# Side-chain substitutions in a minibinder against MazG

The target was the bacterial NTP pyrophosphohydrolase MazG putative catalytic core domain-containing protein.

Target sequence: MKACNKNIEKTLKLVGEMISLANSGDEDREDVGCGILYGILRDSAYRIKKIAEQEKNAHVSKGKWE

Starting binder sequence: SEEELEYLKKKKRDLKEYEKLIKKILKKGGVPSEEEVILIKAIAFYLGVKVEADLSDEEEAKKLLKKILKAFKEKKKEVIKEIKELQ

Modelled complex:
Amino acid sequence: MKACNKNIEKTLKLVGEMISLANSGDEDREDVGCGILYGILRDSAYRIKKIAEQEKNAHVSKGKWE
Amino acid sequence: SEEELEYLKKKKRDLKEYEKLIKKILKKGGVPSEEEVILIKAIAFYLGVKVEADLSDEEEAKKLLKKILKAFKEKKKEVIKEIKELQ
Repeated sequence: MKACNKNIEKTLKLVGEMISLANSGDEDREDVGCGILYGILRDSAYRIKKIAEQEKNAHVSKGKWE
Repeated sequence: SEEELEYLKKKKRDLKEYEKLIKKILKKGGVPSEEEVILIKAIAFYLGVKVEADLSDEEEAKKLLKKILKAFKEKKKEVIKEIKELQ
């Protein structure tokens, strides 16, 4: 797979880890500051996910996903 | 999707909890404590509200807190709409 496409896949893996950590951290938190931290982490991860998926879909539709 | 719906429900819950924090700080009045300033800035970042206020000034802090509460109102409407569109 081309390096540019591998990096998009790596980004999506990182997003998955961010969402997982945000959910676990939110569940286990003992103060409100941590709740805000993990709320931000989750929201940021979803924003990045949407952009990365859009870029992947563009590569696929143009026959560049190799 | 079920994943996107779950995310939006958690975001709606977060908005309610963070709004309560801002309302509590505003009701208390005075100059926000150092810990409260950190929370205010984090919540403003979360909402996309610019912090242009001197938070050591009581009246400027009050104005920012009211601006943040207005932002919550708009963001909650947006999230509720997105949830309905997925159901």

All structures and outcomes described here were computed, with the effect of each substitution judged from a predicted complex and never measured.

## Helix 2 beside target Ile36 and Ile40

A42N, in the binder's second helix, gave a better predicted binder and became the working design. Like the alanine before it, Asn42 only grazed target Ile36 and Ile40, while binder Glu3 lost its hydrogen bond to target Tyr46. Asparagine added a small polar amide at this position, but the contacts did not explain the gain.

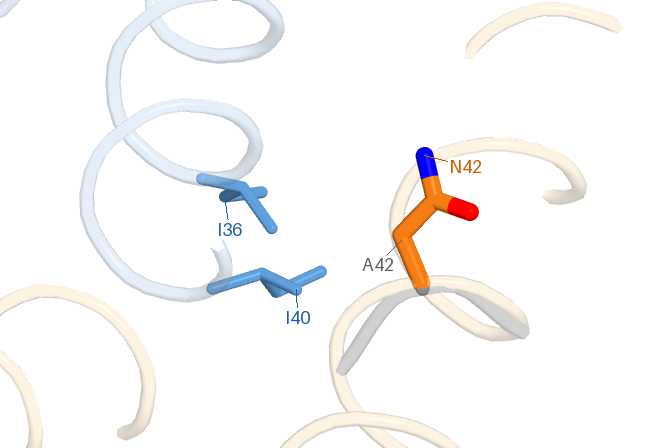
A42N beside target Ile36 and Ile40, with the old side chain in gray, the new one in orange and target residues in blue. Throughout, dashed lines are the polar contacts of just the one model drawn; the discussion ignores those that don't recur across predictions.

## Helix 1 along target Asp26, Arg42 and Asp43

K11L, in the first helix, sharply reduced predicted binding. Binder Lys11 had formed a salt bridge with target Asp43, and the leucine variant could not be placed reliably on the target. Leucine offers nothing to a carboxylate, so the missing charge pair was a likely cause, and Lys11 was kept.

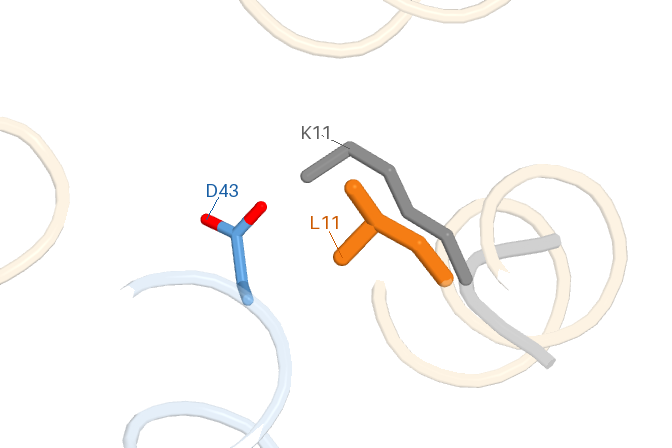
The K11L substitution, shown with target Asp43.

Y7K made a much poorer predicted binder. Binder Tyr7, a helical turn from Lys11, had rested against target Arg42 and Tyr46 and hydrogen-bonded to Asp43. With lysine, no dependable binding arrangement emerged. Losing the ring and hydroxyl probably hurt, and a positive charge beside target Arg42 may have added to the cost.

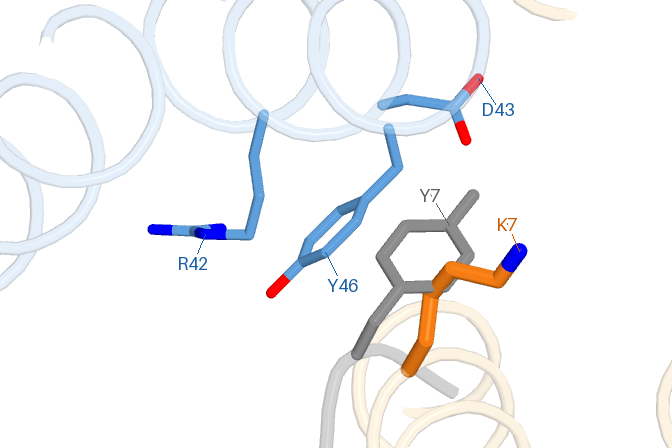
Y7K among target Arg42, Asp43 and Tyr46.

With R13K, predicted binding was essentially unchanged, and the working design kept arginine. Binder Arg13 had paired with target Asp26 while lying near the similarly charged Arg42; lysine held no consistent contact. Binder Asn42 and Tyr46 settled against target Ile36, and binder Lys10 lost its hydrogen bond to target Asn23. Giving up an attraction and a repulsion together may have roughly balanced out.

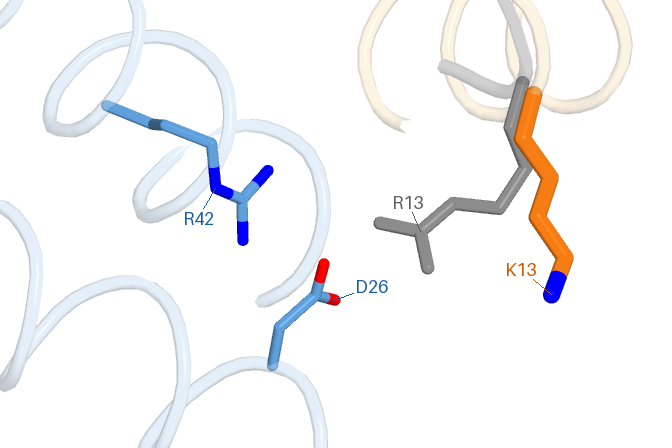
R13K with target Asp26 and Arg42.

## The nonpolar surface around target Ile36

Predicted binding was reduced by Y18M, further along helix 1. Binder Tyr18 had covered target Gly35 and Ile36 and hydrogen-bonded to the Gly35 backbone, whereas methionine reached only Ile36. Helix 2 also lost contacts with target Val32, Gly39 and Ile40, although binder Lys11 and Tyr46 gained interactions with Asp43. Glycine leaves the backbone exposed, which plausibly suited a flat ring tipped with a hydroxyl.

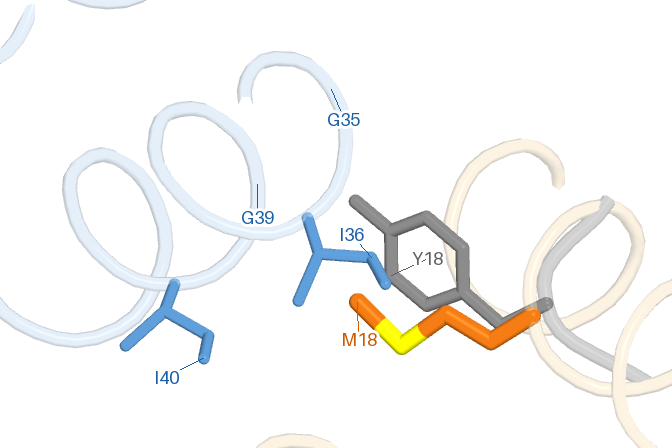
Y18M near target Gly35, Ile36, Gly39 and Ile40.

The N42E variant was a poorer predicted binder. Glutamate lay against target Ile36, which asparagine had only brushed. Binder Lys10 traded its hydrogen bond to target Asn23 for a salt bridge with Asp26, and binder Tyr46 lost contact with target Gly39. Bringing a carboxylate against a nonpolar side chain may have cost more than the added contacts returned.

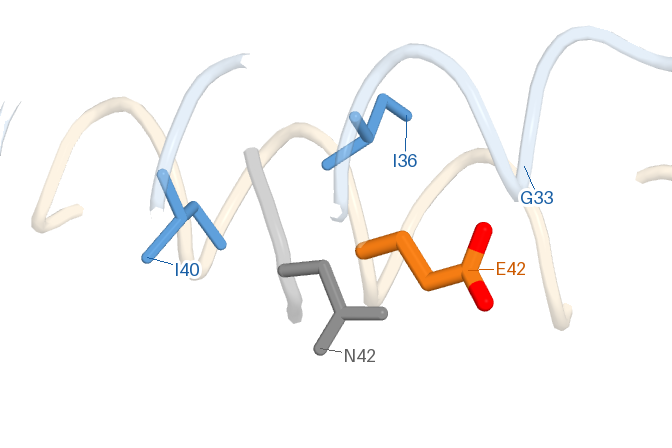
N42E alongside target Gly33, Ile36 and Ile40.

I43R, at the next position in helix 2, also reduced predicted binding. Arginine preserved the isoleucine's contact with target Ile36, but binder Leu39 came away from target Val32. Binder Tyr46 left target Gly39 while gaining contact with Ile36 and a hydrogen bond to Asp43. A long, charged side chain probably fitted this hydrophobic patch less well than compact isoleucine, which stayed.

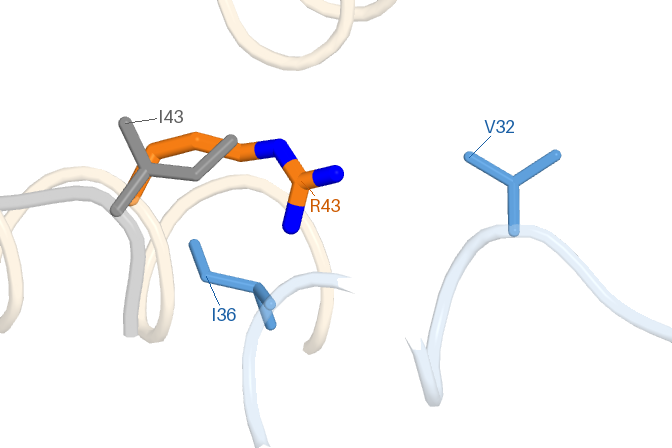
I43R next to target Val32 and Ile36.

## Helix 1 around target Arg42

Y7L yielded a poorer predicted binder. Leucine still touched target Arg42 and Tyr46 and also reached Ile19, but it could not replace the tyrosine's hydrogen bond to Asp43. Binder Glu4 and Leu8 gained contacts with target Tyr46, while binder Lys10 lost its bond to target Asn23. The penalty was milder than with lysine, suggesting that nonpolar bulk did part of Tyr7's job and that the ring or hydroxyl supplied the rest.

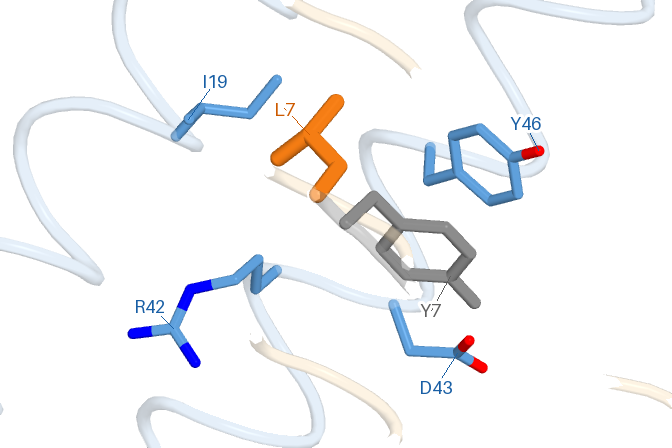
Y7L with target Ile19, Arg42, Asp43 and Tyr46.

D14M left predicted binding about the same and was not carried forward. Binder Asp14 had formed a salt bridge with target Arg42 while sitting near the negatively charged Asp26. Methionine lay against target Ile36 and Gly39 instead, and among other shifts, binder Glu4 paired with target Lys50. New contacts and relief from repulsion may have compensated for the lost bridge.

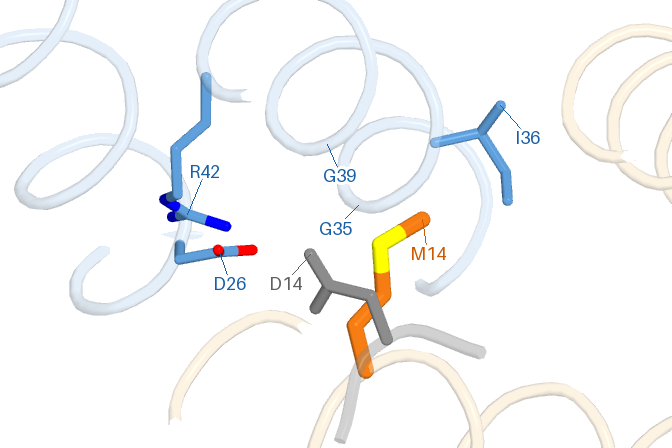
D14M amid target Asp26, Gly35, Ile36, Gly39 and Arg42.

## The target helix from Val32 to Asp43

L21V improved predicted binding and joined A42N in the working design. Both leucine and valine at this helix 1 position touched target Val32, and with valine, binder Glu17 reached Val32 too. The shorter side chain may have let this part of the helix sit more snugly while preserving the hydrophobic contact.

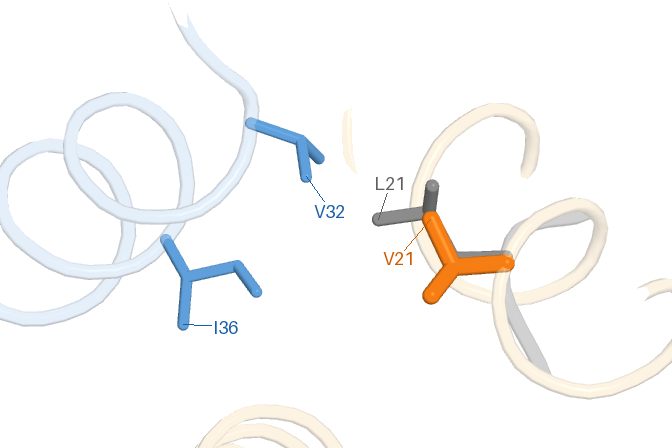
L21V beside target Val32 and Ile36.

Y46E, in binder helix 2, produced a poorer predicted binder. The tyrosine had spanned target Gly39, Ile40 and Asp43. Glutamate kept the latter two contacts but placed its negative charge near Asp43, and binder Tyr18 lost both its packing and its hydrogen bond at target Gly35. Charge repulsion and the loss of a broad aromatic surface were both plausible causes.

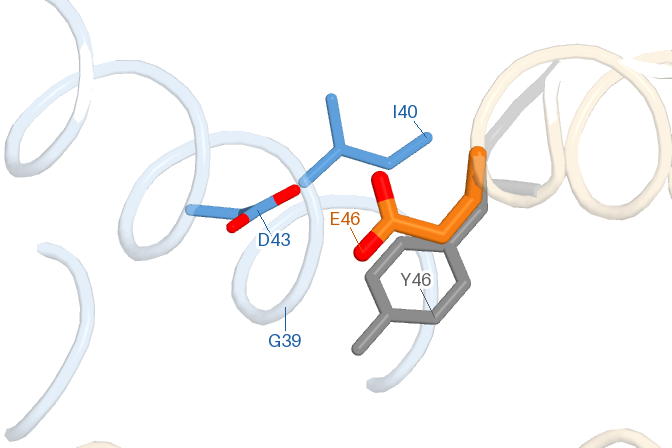
Binder substitution Y46E with target Gly39, Ile40 and Asp43.

Predicted binding was greatly reduced by D14Y. In place of the aspartate's salt bridge, tyrosine leaned on target Gly39 and Arg42 and hydrogen-bonded to Asp43, while binder Lys10 lost contact with Arg42. Since methionine had given up the same bridge without penalty in the earlier working design, that loss alone was an unlikely explanation. The rigid ring may have crowded its neighbors, though the contacts did not clearly account for so large a drop.

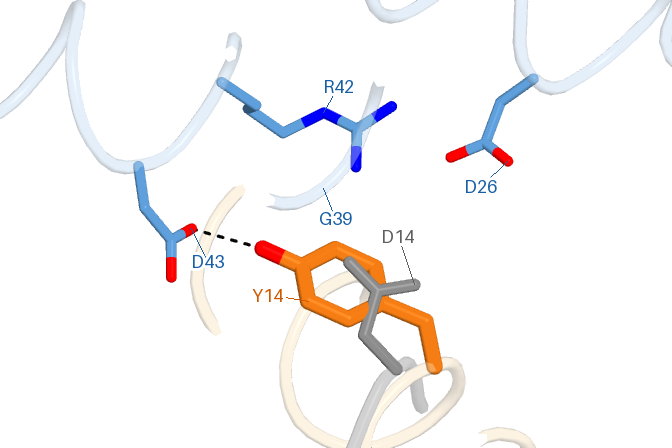
D14Y among target Asp26, Gly39, Arg42 and Asp43.

The double substitution Y7K/Y46K gave a far poorer predicted binder. It removed binder Tyr7, which had touched target Arg42, Asp43 and Tyr46, and binder Tyr46, which had covered target Gly39, Ile40 and Asp43. The resulting complex was too uncertain to assign new contacts. Y7K had already been very damaging alone, so the effect of Y46K could not be separated.

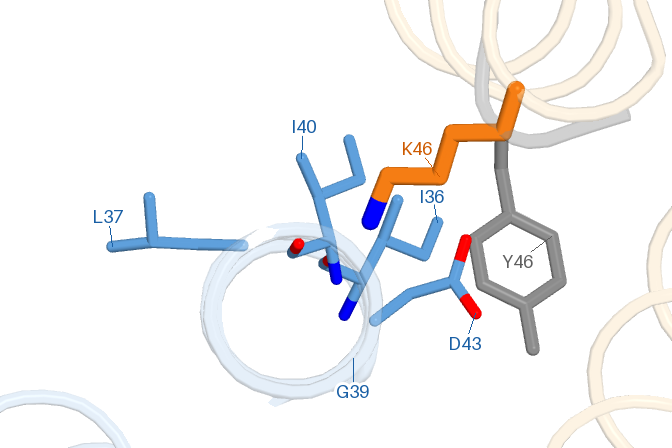
Y46K, with the variant laid onto the earlier design's pose, near target Ile36, Leu37, Gly39, Ile40 and Asp43.

## Helix 3 and the margins of the interface

After K75I, predicted binding was effectively unchanged, and Lys75 was retained. Neither side chain at this position in binder helix 3 made lasting contact with the target, consistent with the lack of effect from exchanging a charge for a hydrophobic group.

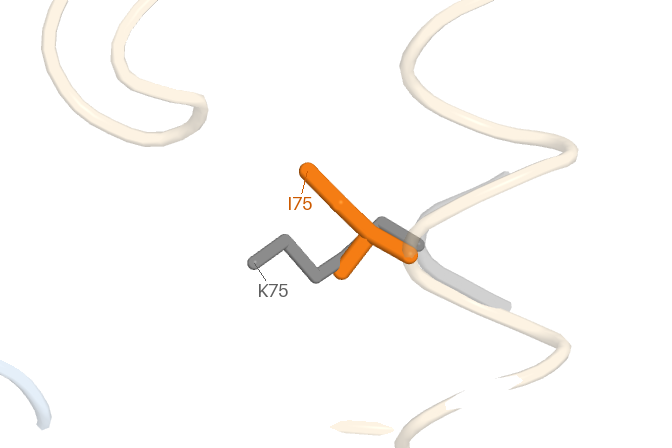
K75I, with no target residue close enough to be drawn.

N42A, which restored the starting residue, reduced predicted binding. Both side chains again only skimmed target Ile36 and Ile40, so the contacts offered no reason. The reversal did show that the preference for asparagine persisted with binder Val21 in place.

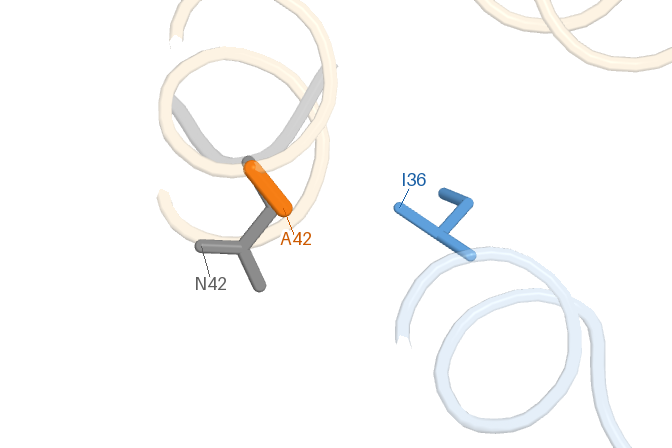
N42A next to target Ile36.

K10Q/I38K made a better predicted binder, and both substitutions entered the working design. Binder Gln10 kept the lysine's contact with target Arg42 without its positive charge, although the hydrogen bond to Asn23 disappeared. Binder position 38, in helix 2, had no persistent target contact before or after, while binder Glu4 gained packing and a hydrogen bond with target Tyr46. Relief of repulsion near Arg42 was a reasonable explanation, but neither substitution was tested alone, so neither could take the credit.

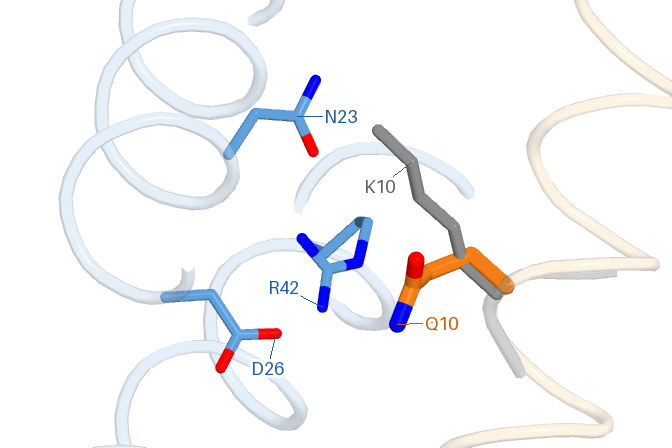
K10Q with target Asn23, Asp26 and Arg42.

## Both helices across target Gly35 to Tyr46

Q10D/N42L strongly reduced predicted binding. Binder Asp10 scarcely reached target Arg42, where glutamine had rested, and binder Leu42 made fuller contact with target Ile36 than asparagine had. Binder Val21 also lost target Val32, and binder Arg13 came near the like-charged target Arg42. An acid near arginine and a leucine near isoleucine both looked chemically sensible, yet either or both may have disturbed how the helices sat.

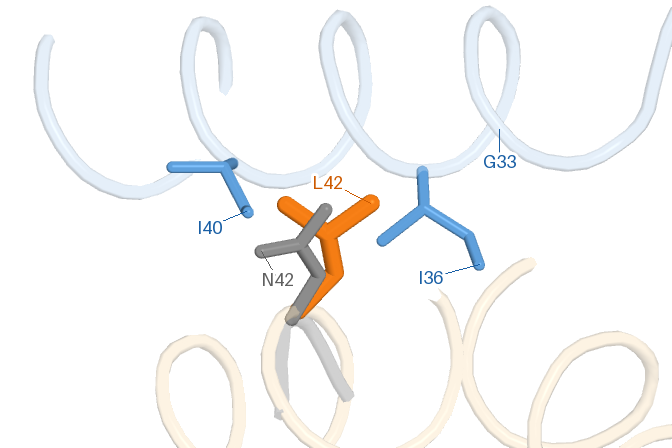
N42L alongside target Gly33, Ile36 and Ile40.

The Y18L variant was a much poorer predicted binder. Leucine held on to target Ile36 but lost the tyrosine's packing and backbone hydrogen bond at Gly35, while binder Asn42 gained contact with Ile36. Methionine had lost the same Gly35 interactions, strengthening the inference that hydrophobic contact with Ile36 was not enough here.

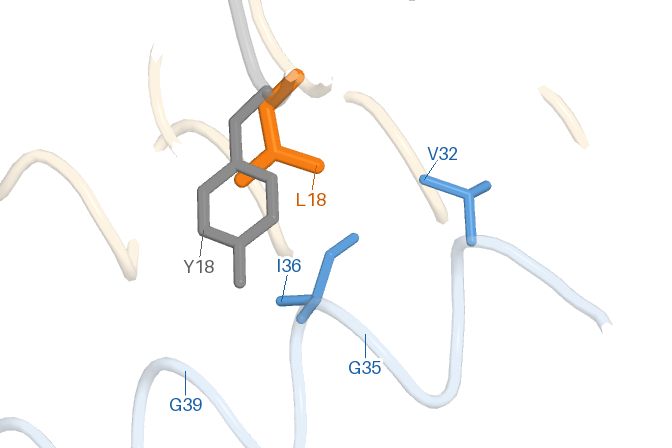
Y18L near target Val32, Gly35, Ile36 and Gly39.

With Y7H/N42I, predicted binding was markedly reduced. Binder His7 kept the hydrogen bond to target Asp43 and the contact with target Tyr46, but no longer lay against Arg42 or Asp43. Binder Ile42 engaged target Ile36 and Ile40, which asparagine had only grazed. Elsewhere, binder Glu4 let go of target Tyr46, and binder Tyr18 lost its bond to the target Gly35 backbone. The smaller ring, the branched isoleucine or both could have been responsible.

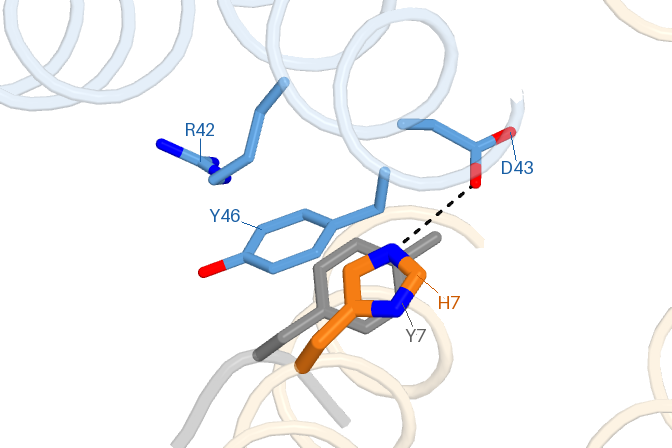
Y7H among target Arg42, Asp43 and Tyr46.

## The interface as a whole

The best design carried K10Q/L21V/I38K/A42N. It was a far better predicted binder than the starting design, and its interface was modelled with confidence.

Final binder sequence: SEEELEYLKQKKRDLKEYEKVIKKILKKGGVPSEEEVKLIKNIAFYLGVKVEADLSDEEEAKKLLKKILKAFKEKKKEVIKEIKELQ

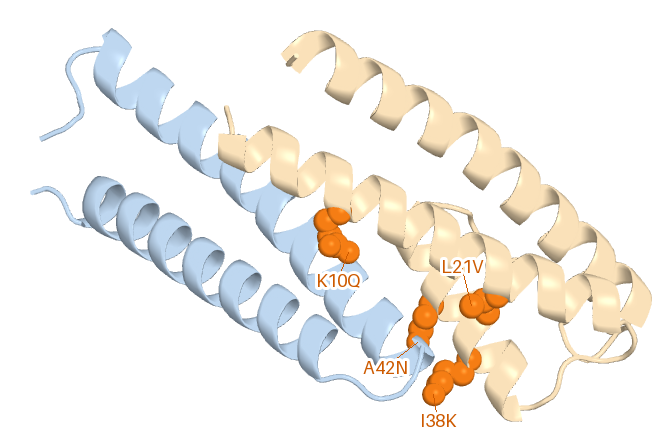
The final complex, with the target in pale blue, the binder in pale orange and side chains that differ from the start as orange spheres.

The predictions favored an interface built around the binder's tyrosines and a charge pair. Tyr7 lay against target Arg42 and Tyr46 and hydrogen-bonded to Asp43, Tyr18 covered target Gly35 and Ile36 and bonded to the backbone, and binder Tyr46 spanned target Gly39, Ile40 and Asp43. Binder Lys11 supplied the positive partner for Asp43. Every replacement tried at these positions reduced predicted binding.

Around that core, the predictions preferred compact hydrophobic residues, with binder Val21 against target Val32 and binder Ile43 against target Ile36. Binder Leu39 and Phe45 added nonpolar contacts, and Glu3 and Glu17 paired with target Lys49 and Arg29, respectively, but none of these was varied. Asparagine was favored at binder position 42 for reasons that remained unclear, and neutral Gln10 was favored in combination with Lys38. Binder positions 13, 14 and 75 tolerated lysine, methionine and isoleucine, respectively, without benefit.

The predictions argued against aliphatic or charged replacements for the interface tyrosines, removal of the charge at binder position 11, tyrosine at 14, and charged side chains at 42 or 43 facing target Ile36. Leucine and isoleucine at binder position 42 were also suspect, though each was tested only in a pair. Extra contact alone did not reliably help, and the favored designs all preserved the aromatic packing and the polar links to target Gly35 and Asp43.